Side-chain changes in a minibinder against a metallothiol transferase

The target is a metallothiol transferase from Alphaproteobacteria: MAGMAVELVGIDHVAINVSDLQKSAAFYEHVFGFTILHTWTTTWMVGRGNVKLGLFYRPDAKSPPDLETVFVVKHVAFLVDGDKFAAAQDALRLSGIPFDGPEDTGIAYSVFFRDPDNIQIELTTYHAASAPS

The starting minibinder has the sequence: QLYYSMKELFEEARALYESGDIDFEEFRSLARRAVAGYILFGDPSDEEREAAVELLRVALNDPSVSYEELLAEIRRIMQ

Computed backbone of the complex, before any changes:
């Protein structure tokens, strides 16, 4: 019964609406070392390695006010190696980025912060016993 | 809590590179962070901001651009 479901290789990118392409590209470069991979008229692709975001210019969009009361994507989560998770927190502090956590979710440790348009970002690292593959 | 001005981050990266403590790719990585931080926190003029974005998009992403050229461009923008 192989082929009954769509077979995926992975997530290619996540697309987000941004109020300011230059500011958002700078945010993701400053925090993650993403670079500008491609530019269209009102959309930029930024990323590092296989991790990519599409930044869509929407100057009239509104930041989500409360994720608990709307049906939208709750957050984008990036995987961080366990031995780099403390350094990731230090990098956020030095970047002036406030974050919540670390939180133990039972299978992983996570921290949460916001991009310039209030989109929630999670950094996650699994407990050694829970790590996929 | 430590806050670096992006100018201070850049000057530290320059000093580390010139002393041989980091290589050119490490310098470029720190320089990109400094220039990006300048766009975010440094209140650049519209002209400075456009130049900084172009530097991130092209020159700081191009390993063939020389250290001396990057140094001159970053200093021009962050003046």
């Amino acid at each position: 019964m192989a082929g009954m479901a769509v077979e995926l290789v992975g997530i290619d990118h996540v697309a987000i609406n941004v109020s300011d392409l230059q500011k958002s590209a700078a945010f993701y470069e400053h925090v993650f070392g993403f670079t500008i991979l491609h530019t269209w008229t009102t959309t930029w692709m930024v990323g590092r390695g296989n991790v990519k975001l599409g930044l869509f210019y929407r100057p009239d969009a509104k930041s989500p006010p409360d994720l608990e009361t709307v049906f939208v994507v709750k957050h984008v989560a990036f995987l961080v190696d366990g031995d780099k998770f403390a350094a990731a927190q230090d990098a956020l502090r030095l970047s002036g980025i406030p974050f919540d956590g670390p939180e133990d979710t039972g299978i992983a440790y996570s921290v949460f912060f916001r991009d310039p348009d209030n989109i929630q970002i999670e950094l996650t690292t699994y407990h050694a016993a829970s790590a996929p593959s | 809590q430590l806050y670096y001005s992006m100018k201070e981050l850049f000057e530290e990266a320059r000093a580390l590179y010139e002393s041989g403590d980091i290589d050119f790719e490490e310098f470029r990585s720190l320089a990109r962070r400094a220039v990006a931080g300048y766009i975010l926190f440094g209140d650049p003029s519209d002209e400075e901001r456009e130049a900084a974005v172009e530097l991130l998009r092209v020159a700081l992403n191009d390993p063939s651009v020389s250290y001396e050229e990057l140094l001159a461009e970053i200093r021009r923008i962050m003046q």

Binding was never measured, and all structures and effects described here are computed predictions.

With A36I and L40W, predicted affinity falls sharply relative to the parent sequence, meaning the best design so far. In the binder's second helix, A36 rests against target A26, E29 and H30, and L40 against target A26, F27 and H30. The mutant has no reliable bound structure, perhaps because larger side chains crowd these closely fitted helices. The parent sequence is kept.

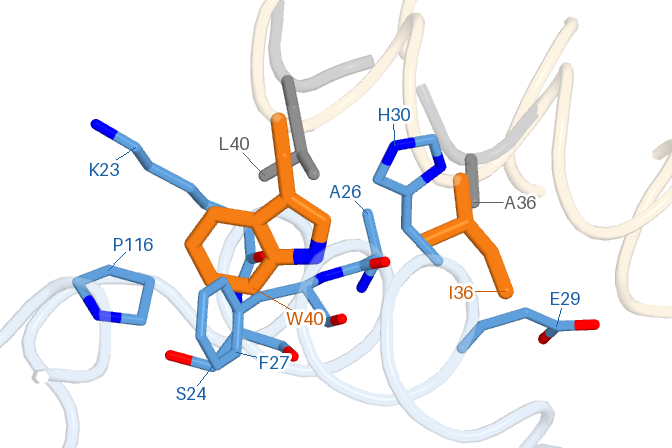
A36I and L40W are overlaid on the parent pose near target A26, F27 and H30, with old side chains gray, new ones orange and target residues blue. These views use one predicted model apiece and draw its polar contacts as dashes; some don't hold up in repeat predictions, and the text doesn't count them.

The R49L and V53P mutant is judged a far weaker binder by the model and is dropped. In the third helix, R49 forms a salt bridge with target D20 and a hydrogen bond to target Q22, while V53 lies against target Q22 and W44. Leucine can make neither polar interaction and proline disrupts helices, so either could explain why no convincing complex emerges.

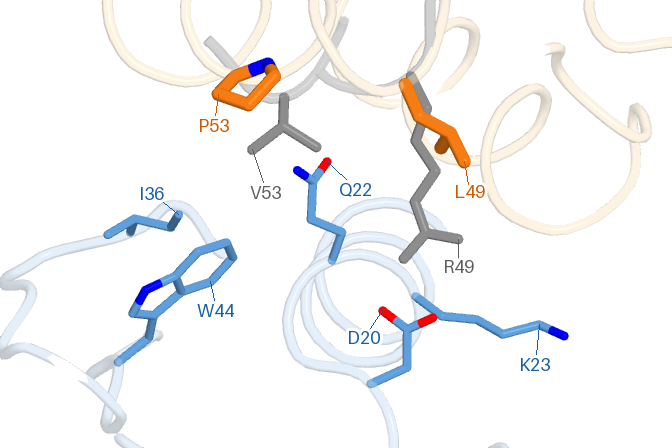
R49L and V53P are shown with target D20, Q22 and W44.

R33M with L40P appears, in the prediction, to impair binding severely. Binder R33 hydrogen-bonds with target H30, including its backbone. Methionine lacks arginine's side-chain donors, and proline at 40 both removes the leucine's packing and probably distorts the second helix. The mutant finds no dependable placement and is discarded.

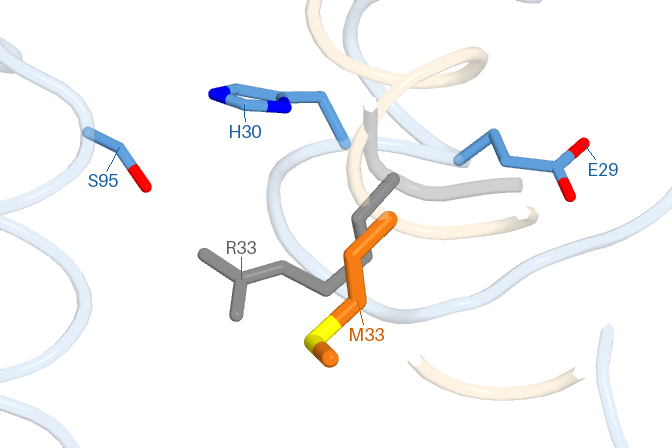
R33M is overlaid on the parent pose beside target E29, H30 and S95.

According to the model, A36Y, V53S and L56Q greatly impair recognition, leaving the parent sequence in place. Tyrosine puts a ring where alanine fitted, serine offers target W44 less nonpolar surface, and glutamine replaces a third-helix leucine that only grazes target E29. No pose can be trusted, and the three effects cannot be separated.

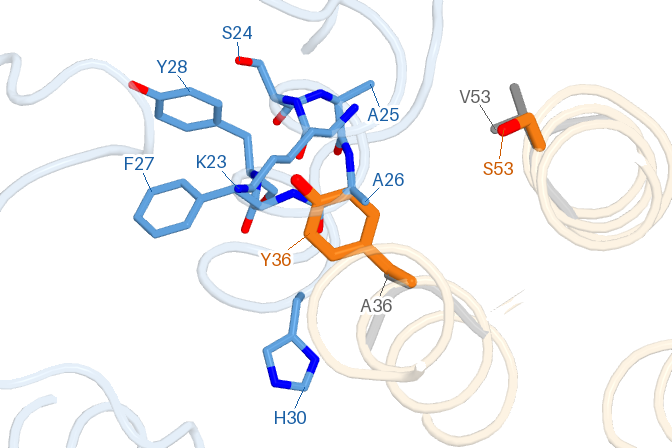
A36Y and V53S are overlaid on the parent pose near target A25, A26, F27 and H30.

Given Y3H and R49L, affinity is expected to drop steeply, and neither is retained. Binder Y3, in the N-terminal loop, has no lasting target contact. The lack of a credible complex therefore more plausibly reflects losing the arginine that pairs with target D20.

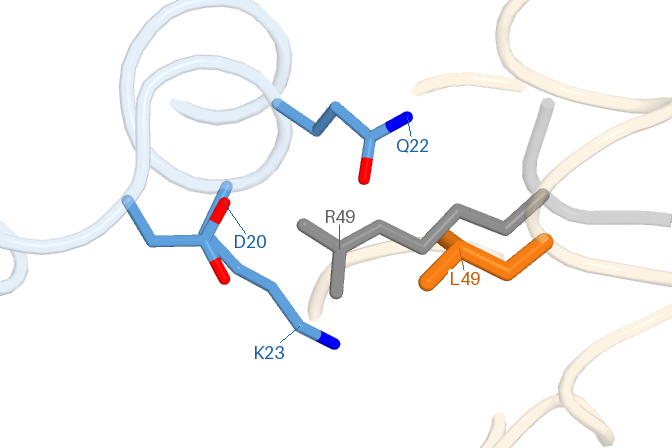
R49L is shown with target D20, Q22 and K23.

For L40I and R49E, the computed verdict is a much poorer binder, again without a well-defined pose. Isoleucine branches near the backbone and may fit the target helix less well, while glutamate would place a negative charge beside target D20. The parent sequence stands.

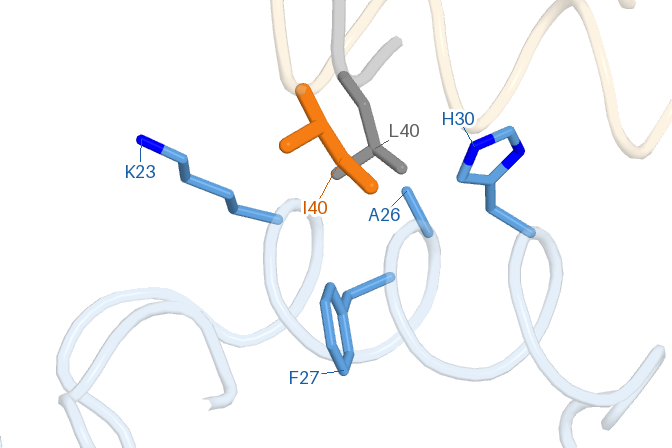
L40I is shown with target K23, A26, F27 and H30.

R32Q with V53M appears to reduce predicted binding, and the pair is set aside. In the second helix, R32 forms a salt bridge with target E29 and touches target T35, whereas glutamine keeps only the packing against E29. Binder M53 still reaches target Q22 and W44, and binder R33 gains a hydrogen bond to target S95. The lost charge pair is a plausible cause, although methionine may contribute.

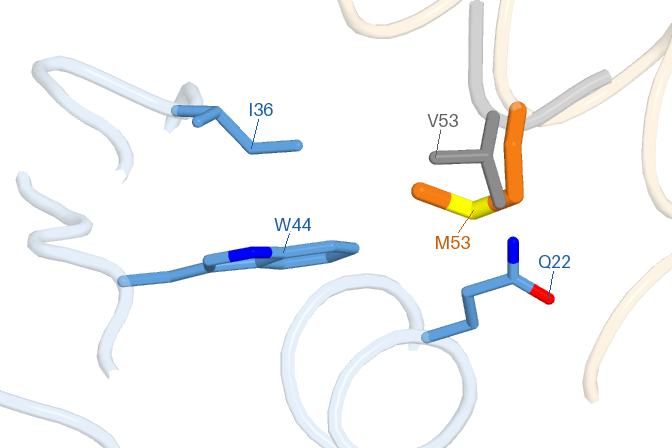
V53M is shown with target Q22, I36 and W44.

The model suggests that R33H, R49E and R57L badly damage recognition, so none is kept. Histidine shortens the reach toward target H30, glutamate reverses the charge facing target D20, and leucine replaces a third-helix arginine lying against target I36. With no secure binding mode, the loss cannot be assigned to one change.

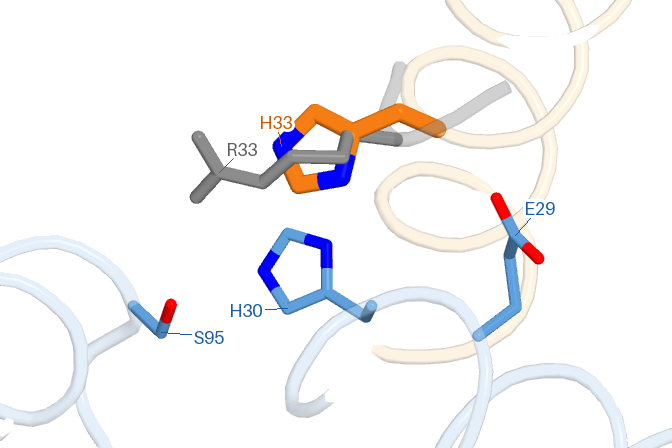
R33H is shown with target E29, H30 and S95.

With F41Y and V58D, predicted affinity increases, and this mutant becomes the parent sequence. In the second helix, F41 leaned on target H30, while tyrosine instead hydrogen-bonds to the backbone of target S95. Binder R33 also bonds to S95 and now packs against H30. Position 58, in the third helix, has no persistent contact in either form. Anchoring to this second target helix may explain the gain, though F41Y is not tested alone.

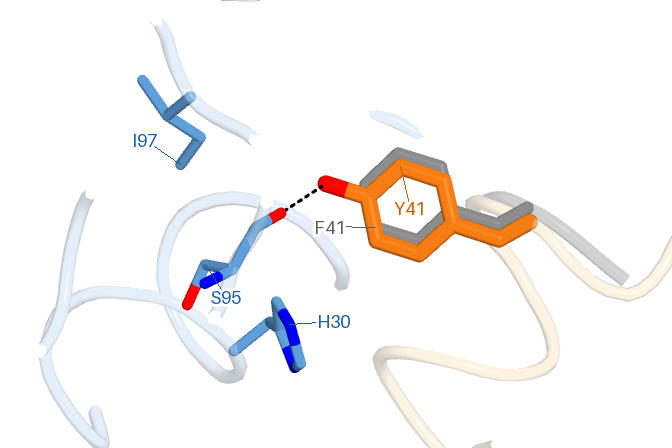
F41Y is shown with target H30, S95 and I97.

The E50M and R57F mutant is rated a far weaker binder in the calculation and is abandoned. Binder E50, in the third helix, only brushes target Q22, and R57 lies along target I36. Rigid phenylalanine may fit that strand less well than flexible arginine, but no reliable structure is available to check this.

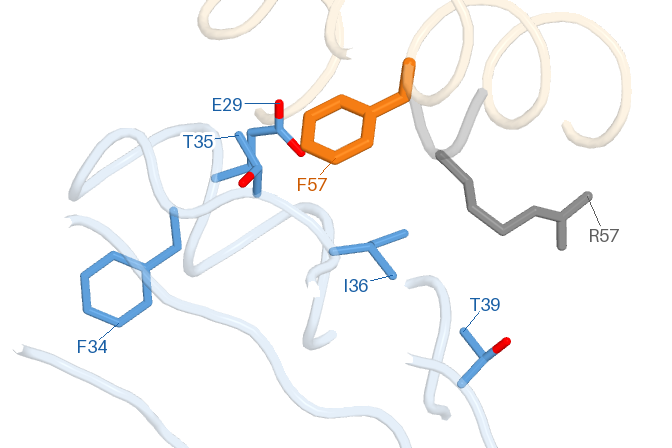
R57F is overlaid on the parent pose near target E29, T35 and I36.

Y3P with L56M appears to improve modelled binding, and both are carried forward. Proline gives binder position 3 a new contact with target L94. Where L56 met only target E29, the longer methionine also reaches target A25 and A26. Added nonpolar packing may account for the gain, even though binder R33 loses its packing on target H30 and its bond to target S95.

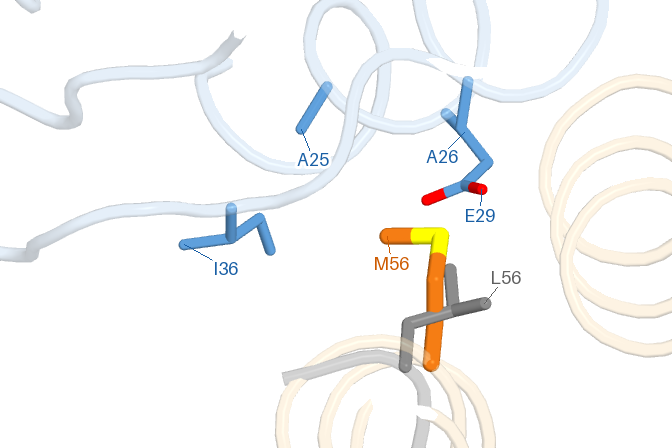
L56M is shown with target A25, A26, E29 and I36.

Per the model, R14E and I39V probably leave recognition about the same, so the parent sequence remains. Position 14, in the first helix, stays clear of the target. In the second helix, valine touches target A26 just as I39 did, suggesting that the extra carbon is dispensable, though binder M56 loses contact with target A25.

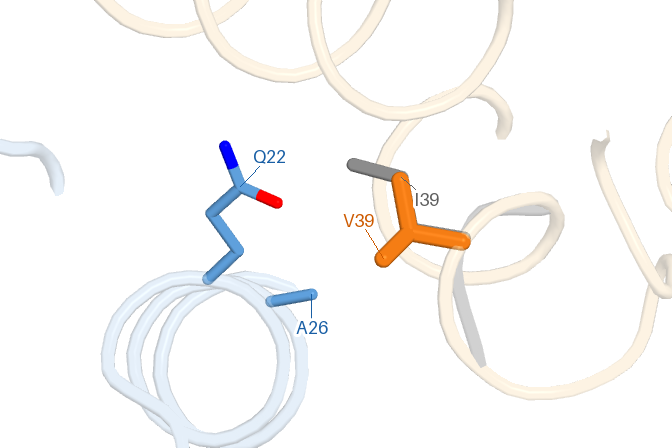
I39V is shown with target Q22 and A26.

With F24D, L70Q and I74V, affinity is predicted to rise, giving a new parent sequence. Position 24 in the binder's second helix and positions 70 and 74 in its fourth make no sustained target contact before or after. Binder M56 even loses its packing on target A25 and A26, so the contacts do not explain this gain.

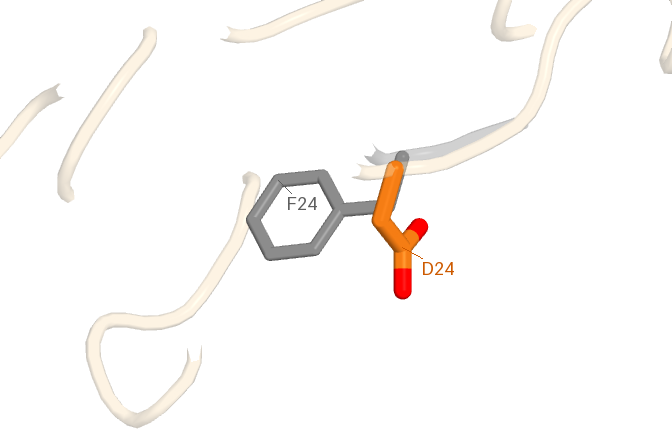
F24D is shown with no target residue near enough to be drawn.

For R33H, A36K and R57F, the predicted result is a greatly impaired binder, which is rejected. In the current parent sequence, R33 once more links target H30 and S95, a span histidine may not cover. Lysine brings bulk and charge to the close fit at 36, and phenylalanine again replaces the arginine beside target I36. No trustworthy complex is obtained.

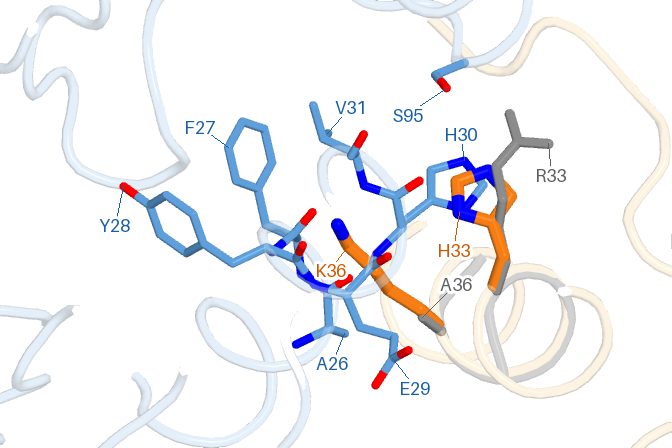
R33H and A36K are overlaid on the parent pose near target A26, E29, H30 and S95.

E50I with V53K appears to weaken computed binding drastically, and both are discarded. Binder E50 now hydrogen-bonds to target Q22, which an isoleucine side chain cannot do, and lysine replaces the compact valine against target W44. Either could account for the absence of a settled pose.

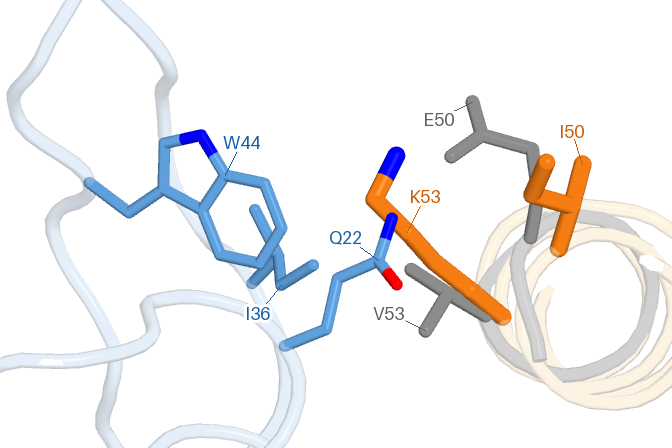
E50I and V53K are shown with target Q22, I36 and W44.

In the model, Q1Y, V53Q and R57V strongly impair recognition and are not adopted. The binder's N-terminal glutamine skimmed target R93 and G96, whereas tyrosine rests on target P98. However, Q53 keeps target Q22 while losing W44, and V57 scarcely reaches target I36. Poorer coverage of the target strands seems to outweigh the new contact.

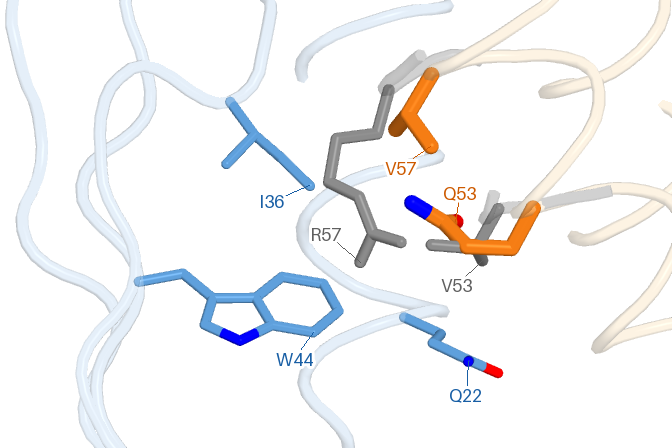
V53Q and R57V are shown with target Q22, I36 and W44.

Given Y41R and R49M, expected affinity falls a long way, and the parent sequence is retained. Binder R41 bonds to the backbone of target L94 instead of S95. Binder M49 still touches target Q22 but loses both the hydrogen bond and the salt bridge to target D20. Binder I39 and L40 also lose contact with target A26 and H30, respectively, suggesting a loosened interface.

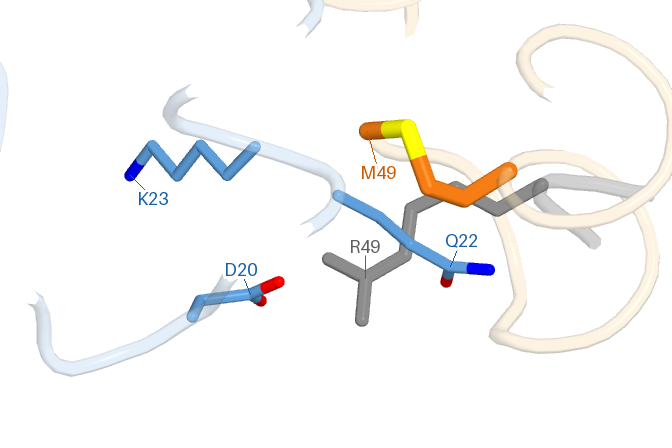
R49M is shown with target D20, Q22 and K23.

The best design carries Y3P, F24D, F41Y, L56M, V58D, L70Q and I74V, and is predicted to bind far better than the start: QLPYSMKELFEEARALYESGDIDDEEFRSLARRAVAGYILYGDPSDEEREAAVELMRDALNDPSVSYEEQLAEVRRIMQ

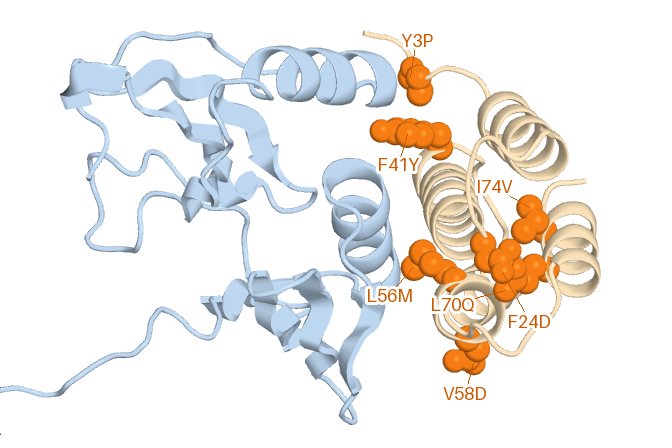
The final complex is shown with the target pale blue, the binder pale orange and side chains differing from the start as orange spheres.

Because every mutant combines changes, preferences at single positions remain inferences. The predictions favor a close fit against target A26, F27 and H30, with small alanine at binder position 36, leucine at 40 and isoleucine or valine at 39. Around it they favor arginines at 32 for target E29, at 33 for target H30 and S95, at 49 for target D20 and Q22, and at 57 for target I36.

The favored binder also has tyrosine at 41 bonding to the backbone of target S95, glutamate at 50 bonding to target Q22, compact valine at 53 against target W44 and methionine at 56 beside target E29. Its N-terminal loop touches target L94, through binder Y4 in the final model. The predictions argue against bulk at 36, proline within the contacting helices, polar or longer side chains at 53, and replacing the interface arginines, particularly with a negative charge facing target D20.